Mutations in a minibinder designed against kynurenine formamidase

Target, bacterial kynurenine formamidase: MTQFPPWIDISVTLHPGLVAWPGDPSFAISRVAELAAGDEANVSALSFCAHTGTHLDAPSHFLPDAAGIESFSCAVANGPAQVVEVGDIVQIGADILKGKLAPECRRLLFKTRNSVFWDEGKFRYDYTFLTSDGADWLIREGVRLVGIDYLSIGSPRPEQDVHATLLAAGVWILEGLDLRNAPPGIYDLICLPLRIGACEAAPARAFLAPPGTLRLEEG

Starting binder: SFTADGQDHYLYAPLDKDYGEIVALIYYGNNVVEEEFDESMSKDEIAENVAEILSELYPDHDISVEFDEDKNEFEVEVDGDKYEFEFYN

Predicted starting complex, target first:
């Protein structure tokens, strides 16, 4: 008997009740054609914010004249990643992260109390976020992608938000994860955003696979 | 921000137009307290409620909260020391 370690889907389901950032358009789905109505196929139209559910932020989200999501390269969000469980804290600072990163960690996903908030239709302003000193520390440690299990990596207070700092340093941001079923540890992350022209973000599907599932190029 | 018992605190009180609520957030150390108030509630009444929350967190401190309409700010006083926090709409 052979068991394969399961891949973990760390994406949120898009549906009309999914929480969105306050003031952003809600996810909407409508039928353009229906088999039940005698049409030849089921066809649906979708409308939602590029920052709803699981998504990647491109530099143009916060940086004027910067590249959009179509500039994404596969190596940004595909390869070794570490899931770090931060416990029941609200502010992820450098003091919380020190000593927790694996050697040469390049992609870091924060598993926080936020993951259970997806069960709620109302936006939680008390979500866990990365602080300025945490962001500075991650940049110095060579992290190239940071992910979080809510709609924002940064503080709900605009002057304390870290998006611009991260993006200016070349750190990509993966938001809207659901990490409830992902034990902390090392994985291969698989995450590909839609190729949307002239857009500052795109929805993506994100999976965690066992380490070594993706073959790294040797040179 | 202000310091009580070795922990820094700050208050942020955004308006959530989707629900018609002022959401008061009190951050301290690795914790947060969130309290929602109907948007029609006066800022003075919100200040009184925030003072009650802070007094429950720090029963050994003399805490008061006032809203300064001219500055559009909450003013927190802890044992005679004053701290100001911006109100966001």
């Amino acid at each position: 008997m052979t068991q394969f370690p399961p891949w973990i889907d760390i994406s949120v389901t898009l549906h009309p009740g999914l929480v969105a950032w306050p003031g952003d358009p809600s996810f909407a789905i409508s039928r353009v054609a229906e088999l039940a109505a005698g049409d030849e196929a089921n066809v649906s139209a979708l409308s939602f914010c590029a920052h709803t559910g699981t998504h990647l932020d491109a530099p143009s989200h916060f940086l004027p004249d910067a590249a959009g999501i179509e500039s994404f390269s596969c190596a940004v969000a595909n390869g070794p990643a570490q899931v770090v469980e931060v416990g029941d804290i609200v502010q992820i600072g450098a003091d919380i992260l020190k000593g927790k990163l694996a050697p040469e960690c390049r992609r870091l996903l924060f598993k926080t109390r936020n993951s259970v908030f997806w069960d709620e239709g109302k936006f939680r302003y008390d979500y866990t976020f990365l602080t300025s000193d945490g962001a500075d520390w991650l940049i110095r440690e060579g992290v190239r992608l940071v992910g979080i299990d809510y709609l924002s990596i940064g503080s709900p207070r605009p002057e304390q938000d870290v998006h611009a700092t991260l993006l200016a340093a070349g750190v990509w941001i993966l938001e809207g994860l659901d990490l409830r079923n992902a034990p902390p540890g090392i994985y291969d992350l698989i995450c590909l955003p839609l190729r949307i022209g002239a857009c500052e973000a795109a929805p993506a599907r994100a999976f965690l696979a066992p380490p070594g599932t993706l073959r790294l190029e040797e040179g | 921000s202000f310091t009580a018992d070795g922990q820094d605190h700050y208050l942020y009180a955004p308006l959530d137009k989707d629900y018609g609520e002022i959401v008061a957030l009190i951050y301290y150390g690795n914790n947060v307290v969130e309290e929602e108030f109907d948007e029609s509630m006066s800022k003075d009444e919100i200040a009184e409620n925030v003072a009650e929350i802070l007094s429950e967190l720090y029963p050994d401190h003399d805490i008061s909260v006032e809203f300064d309409e001219d500055k559009n700010e909450f003013e927190v006083e802890v044992d005679g020391d004053k701290y100001e926090f911006e109100f966001y709409n």

All structures and outcomes below were predicted by computation, and none was measured in an experiment.

1. The short version for D16->E with E34->Q was likely worse binding. On the binder's strands, D16 had hydrogen-bonded to target Y125, and E34 to the backbone of target D126. Although glutamine removed a negative charge beside D126, the mutant could not be docked reliably, and neither mutation could be blamed separately.

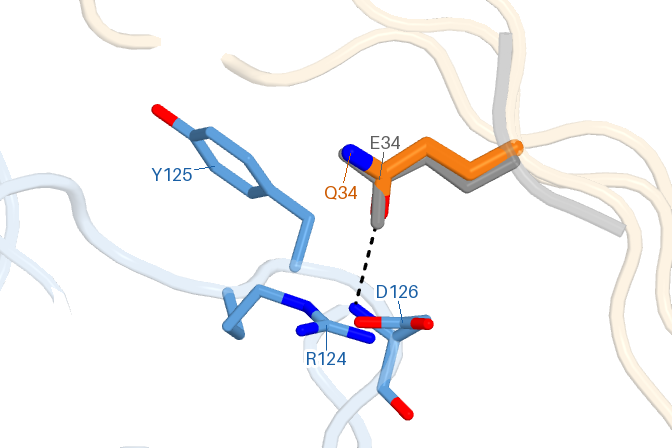
E34->Q beside target R124, Y125 and D126, with the old side chain gray, the new one orange and target residues blue. Throughout, dashed lines are the polar contacts of just the one model drawn; the description keeps to bonds found in a majority of the models.

2. The predicted binding call for N30->E with E86->Y was a large loss. Binder N30, in a loop, had rested against target I89 and shared a backbone hydrogen bond with target V90, whereas E86 had no lasting contact. No dependable complex emerged, perhaps because a longer, charged side chain suited that close approach poorly.

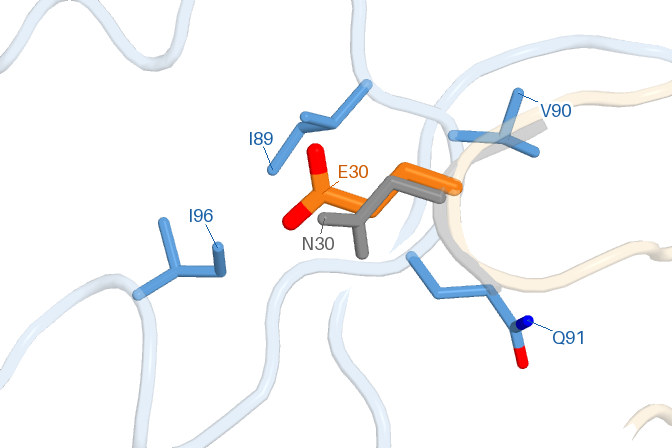
N30->E near target I89, V90 and Q91, with the mutant overlaid on the parent's pose.

3. Predicted binding after Y19->K, L25->I and N30->H was far worse than that of the parent sequence. Lysine put a positive charge where tyrosine had lain against target K122, isoleucine reshaped the side chain touching target Y125 and D126, and histidine enlarged position 30. Any of these could have left the binding mode uncertain.

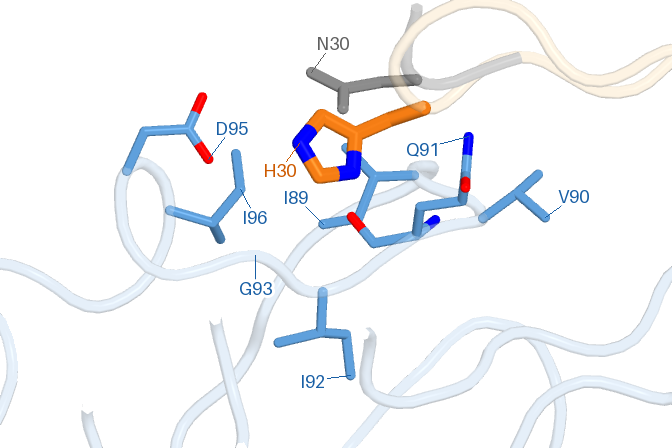
N30->H near target I89, V90 and Q91, with the mutant superimposed on the parent's pose.

4. As far as modelled binding went, P14->R, Y19->E and E35->R were together neutral. Binder R14 still leaned on target Y125, E19 still touched target K122, and position 35 stayed out of steady contact. These sites seemed tolerant, but the starting sequence remained the parent.

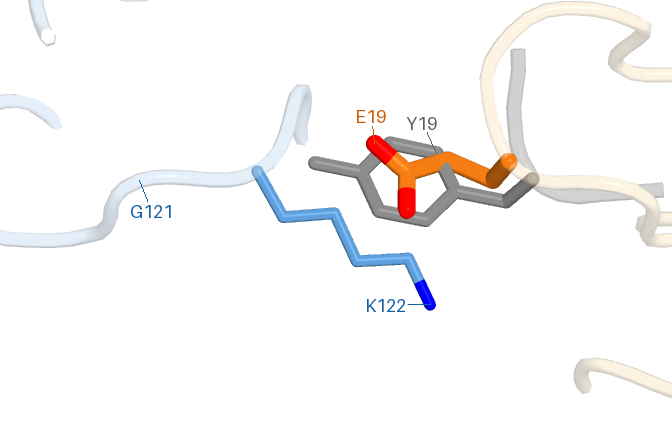
Y19->E beside target G121 and K122.

5. In short, D16->L with E34->P meant likely much worse binding. Leucine could not supply the side-chain hydrogen bond to target Y125, and proline, which lacks a backbone NH, may have distorted the strand facing target D126. The model settled on no convincing arrangement.

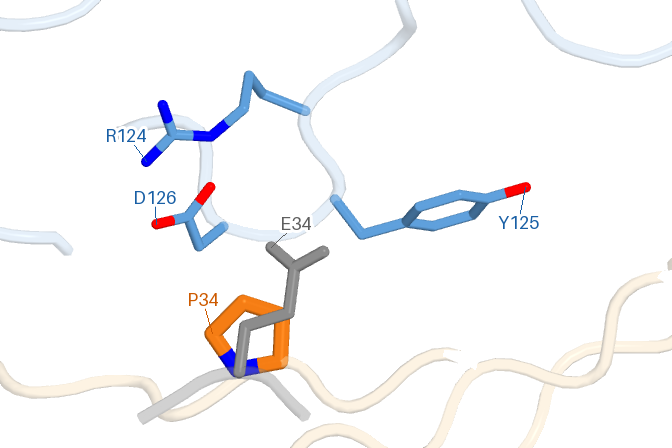
E34->P beside target R124, Y125 and D126.

6. The computed call for L15->K, L25->I and V32->K was a large loss of binding. Binder L15 had only grazed target Y125, but L25 had packed against target Y125 and D126, and V32 against target V90 and D126. The mutant lacked a credible pose, possibly because these closely fitted sites resisted a change of shape or charge.

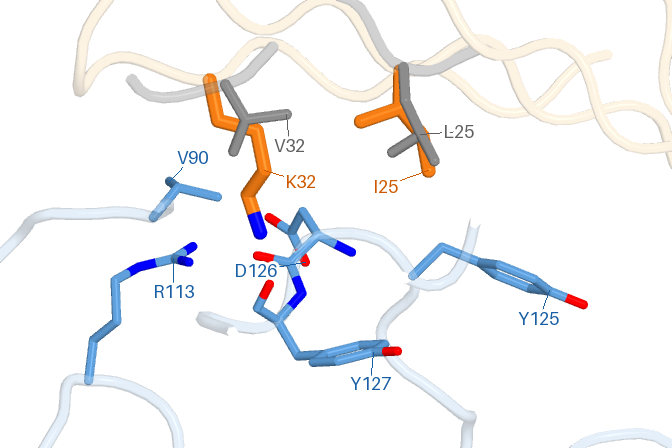
V32->K and L25->I near target V90, R113, Y125 and D126, with the mutant overlaid on the parent's pose.

7. Binding after N31->K and E34->S was predicted to be far better than that of the parent sequence. Position 31, previously just brushing target V90, formed a salt bridge with target D88. Serine gave up the hydrogen bond to target D126 but kept touching it, plausibly relieving repulsion between two carboxylates. Binder N30 gained a hydrogen bond to the backbone of target Q91, while D16 lost its bond to target Y125. Both mutations were carried forward.

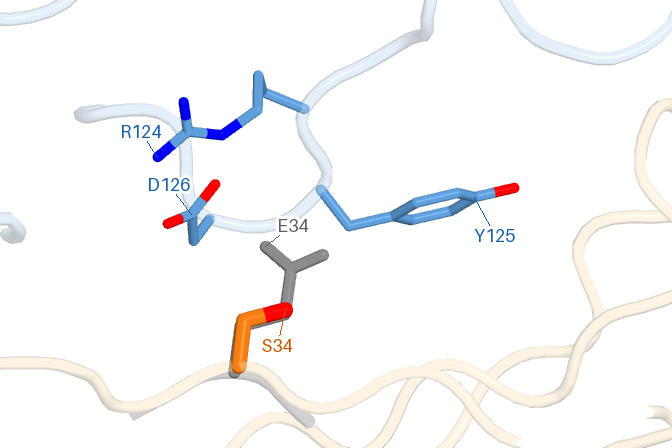
E34->S beside target R124, Y125 and D126.

8. For predicted binding, D16->E, Y19->S and L25->F were highly detrimental. The binder residues flanking target Y125, at 16 and 25, both grew, while serine removed the ring that had met target K122. Crowding around Y125 was one possible cause, but no trustworthy structure was available to show it.

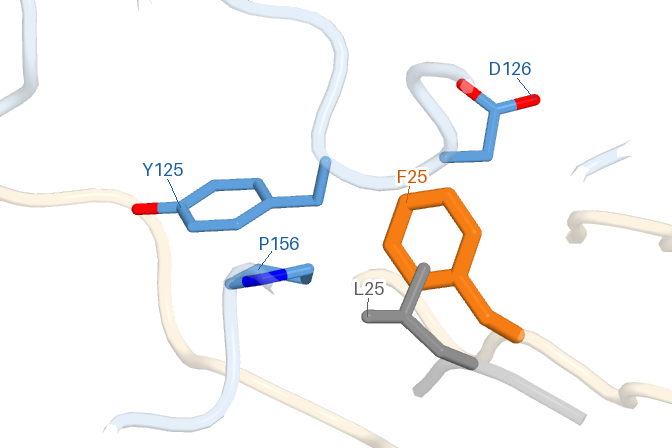
L25->F near target Y125, D126 and P156.

9. The short version for Y12->F, V32->Q and E36->D was likely far worse binding. Phenylalanine lacked the hydroxyl that had bonded to the backbone of target P156, glutamine put a polar group against target V90, and aspartate shortened a residue that scarcely reached target K122. With the docking unresolved, their effects could not be separated.

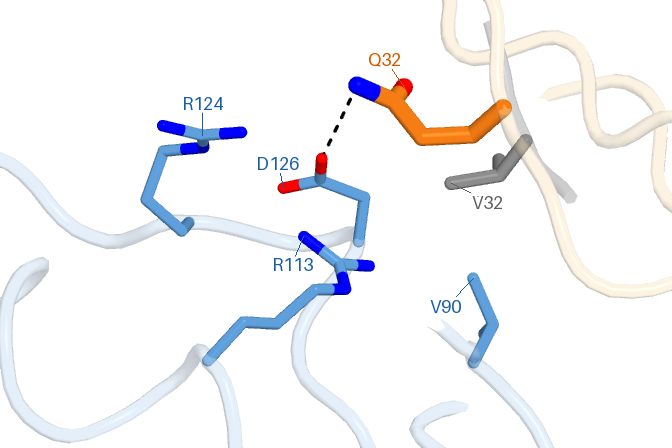
V32->Q near target V90, R113, R124 and D126.

10. The predicted binding call for Y12->F with Y19->E was a loss. Position 12 left target P156 and R157, position 19 left target K122, and binder P14 and D16 came off target Y125. New contacts, including a hydrogen bond from binder Y88 to target E159, apparently did not compensate.

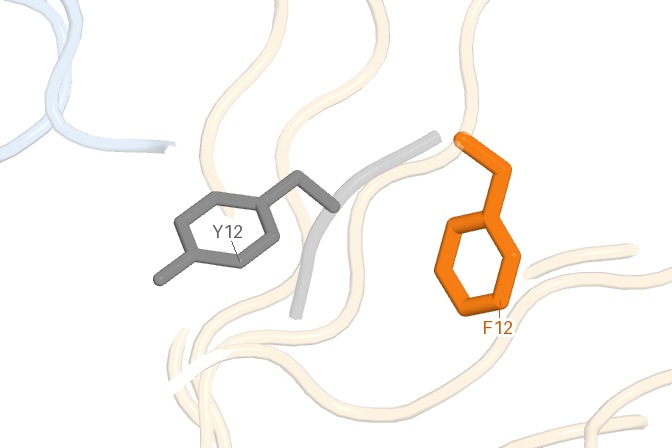
Y12->F with the parent binder overlaid on the mutant's pose, where no target residue is near enough to be drawn.

11. Modelled binding after H9->V, P14->I and Y19->E was better than that of the parent sequence. Binder V9 made no steady contact, while I14 and E19 kept their predecessors' partners, target Y125 and K122. Binder D16 regained its hydrogen bond to Y125, and Y88 bonded to target E159. Isoleucine may have suited the strand better than proline, although the contacts did not single out a cause. All three mutations entered the parent sequence.

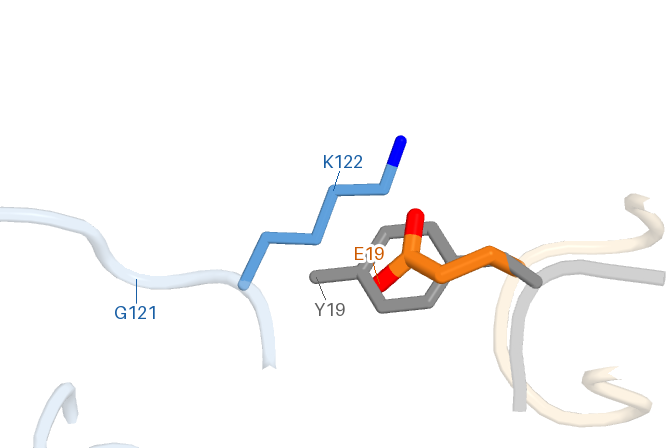
Y19->E next to target G121 and K122.

12. As far as computed binding went, L25->E with N30->D was strongly detrimental. Glutamate replaced a hydrophobic contact with a like charge beside target D126. Aspartate lacked the amide donor with which N30 had probably engaged the backbone of target V90 and Q91. Either could explain why no firm placement was found.

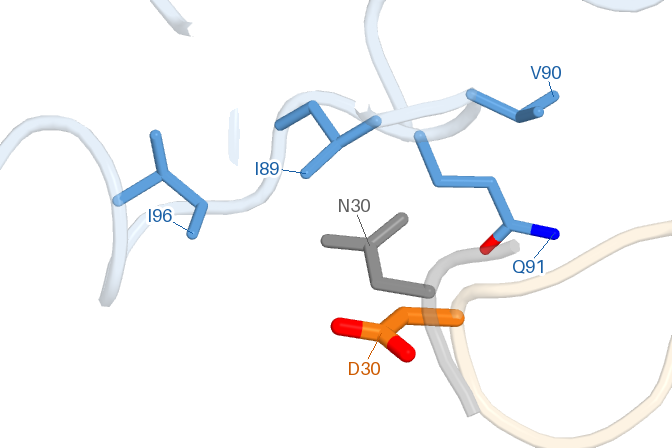
N30->D near target I89, V90 and Q91.

13. Put briefly, Y12->F, D18->F and E86->R meant likely better binding. Binder F12 lost the hydrogen bond to target P156 but still packed against P156 and R157. F18 exchanged a hydrogen bond to target G23 for packing on P22 and G23, a surface suited to a flat ring. R86 turned a like-charge encounter with target E159 into a salt bridge. All three were kept, though the gain could not be assigned to any one.

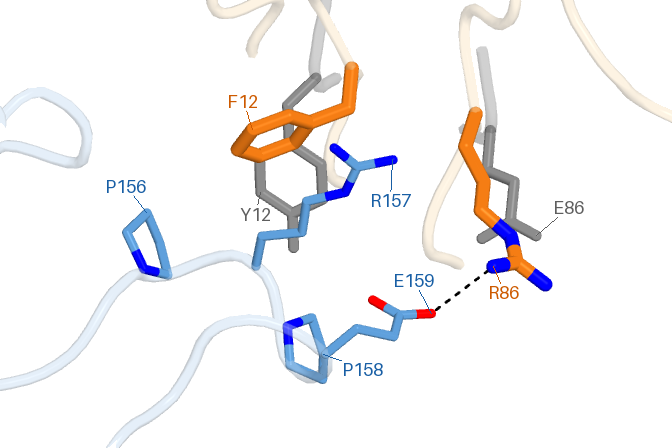
Y12->F and E86->R beside target P156, R157, P158 and E159.

14. The predicted call for I14->F with E21->R was a loss of binding. Binder F14 retained target Y125 but lost the contact with target P156 that isoleucine had acquired. Arginine replaced the salt bridge to target K122 with two neighboring positive charges, a plausible penalty. Binder Y10 also let go of target Q91 and Q160.

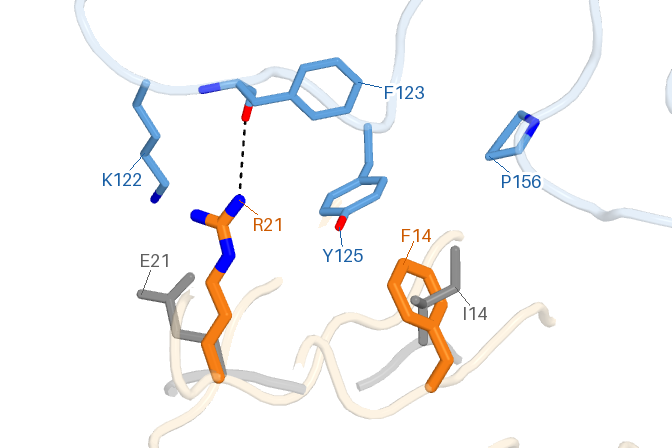
I14->F and E21->R near target K122, Y125 and P156.

15. Binding after D16->Y, E19->Q and L25->I was expected to be far worse than that of the parent sequence. A bulky ring replaced the aspartate bonded to target Y125, the charge near target K122 disappeared, and position 25 branched closer to its backbone. No reliable complex resulted, as with every earlier mutant altered at 16 or 25.

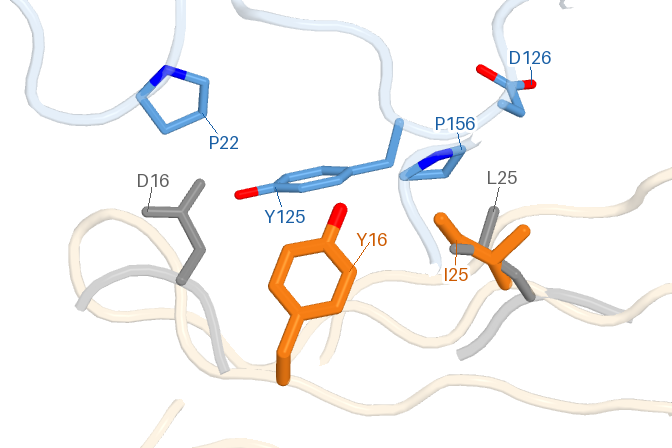
D16->Y and L25->I near target P22, Y125, D126 and P156, with the mutant overlaid on the parent's pose.

16. For predicted binding, F12->Y, K31->L and S34->R were highly detrimental. The binder shifted, and none of the three positions held a steady contact. Since tyrosine had been accommodated at 12 before, a long arginine against target D126 was a likelier suspect, despite its complementary charge. K31 had already lost its salt bridge in the parent sequence and only skimmed target V90.

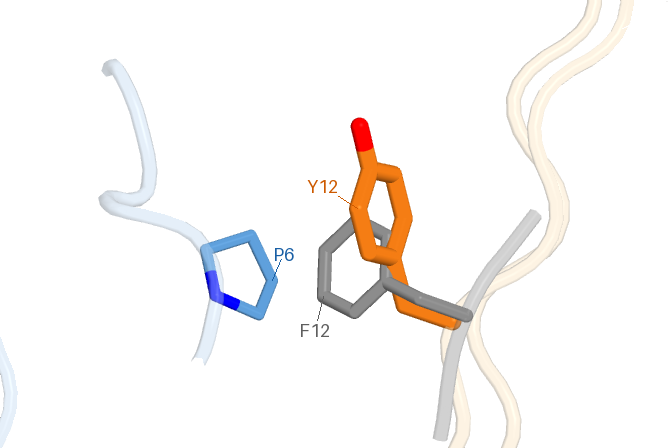
F12->Y near target P6, with the parent binder overlaid on the mutant's pose.

17. The short version for V23->T, K31->R and Y88->H was likely worse binding. Binder T23 and R31 kept their predecessors' contacts. Y88, however, had hydrogen-bonded to target R157 and E159 and packed along R157 to E159, whereas the smaller histidine hardly reached P158 and E159. The salt bridges of binder E84 and R86 also vanished, suggesting that tyrosine had supported this loop.

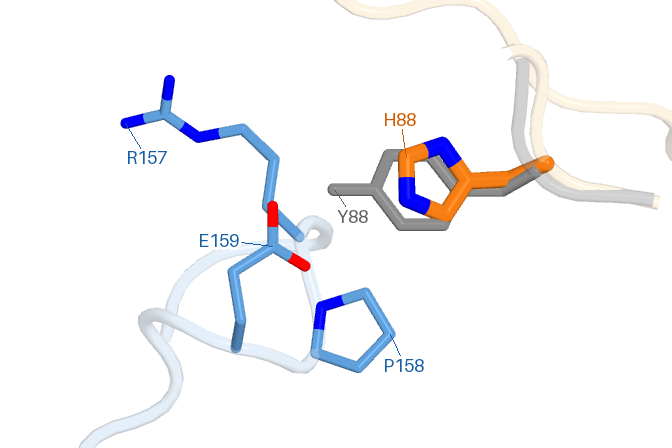
Y88->H beside target R157, P158 and E159.

The best design was mutant 13, which carried H9->V, Y12->F, P14->I, D18->F, Y19->E, N31->K, E34->S and E86->R. It was predicted to bind far better than the starting binder, with a confidently modelled interface.

Final binder: SFTADGQDVYLFAILDKFEGEIVALIYYGNKVVSEEFDESMSKDEIAENVAEILSELYPDHDISVEFDEDKNEFEVEVDGDKYEFRFYN

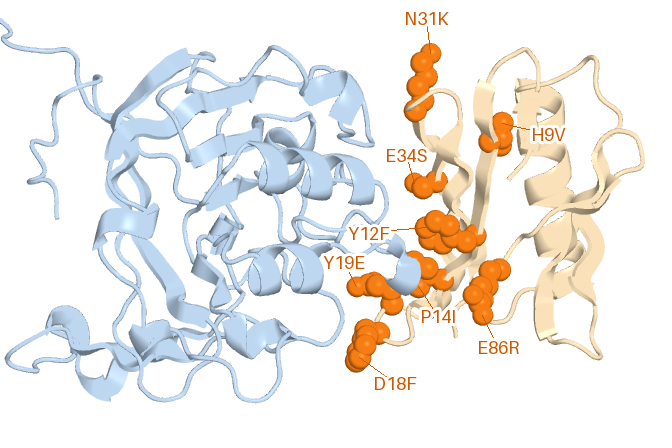
The final complex, with the target pale blue, the binder pale orange and side chains that differ from the start as orange spheres.

The predictions favored a binder that surrounded target Y125 and D126 with I14, V23, L25 and V32, a hydrogen-bonding aspartate at 16 and a small, uncharged serine at 34. Along target I89 to Q91, they favored asparagine at 30, supported by Y10 and Y27. Aromatic rings suited the proline-containing patches, with F12 on target P156, F18 on target P22 and Y88 across target R157 to E159. Charges were best paired: binder E21 and E36 with target K122, E84 with target R157, and R86 with target E159.

The predictions argued against replacing binder D16, L25, N30 or V32, placing proline or arginine at 34, shrinking Y88, or setting like charges side by side. Because every mutant combined several mutations, these preferences remained inferences, and context mattered: Y12->F and Y19->E each appeared in both predicted gains and predicted losses.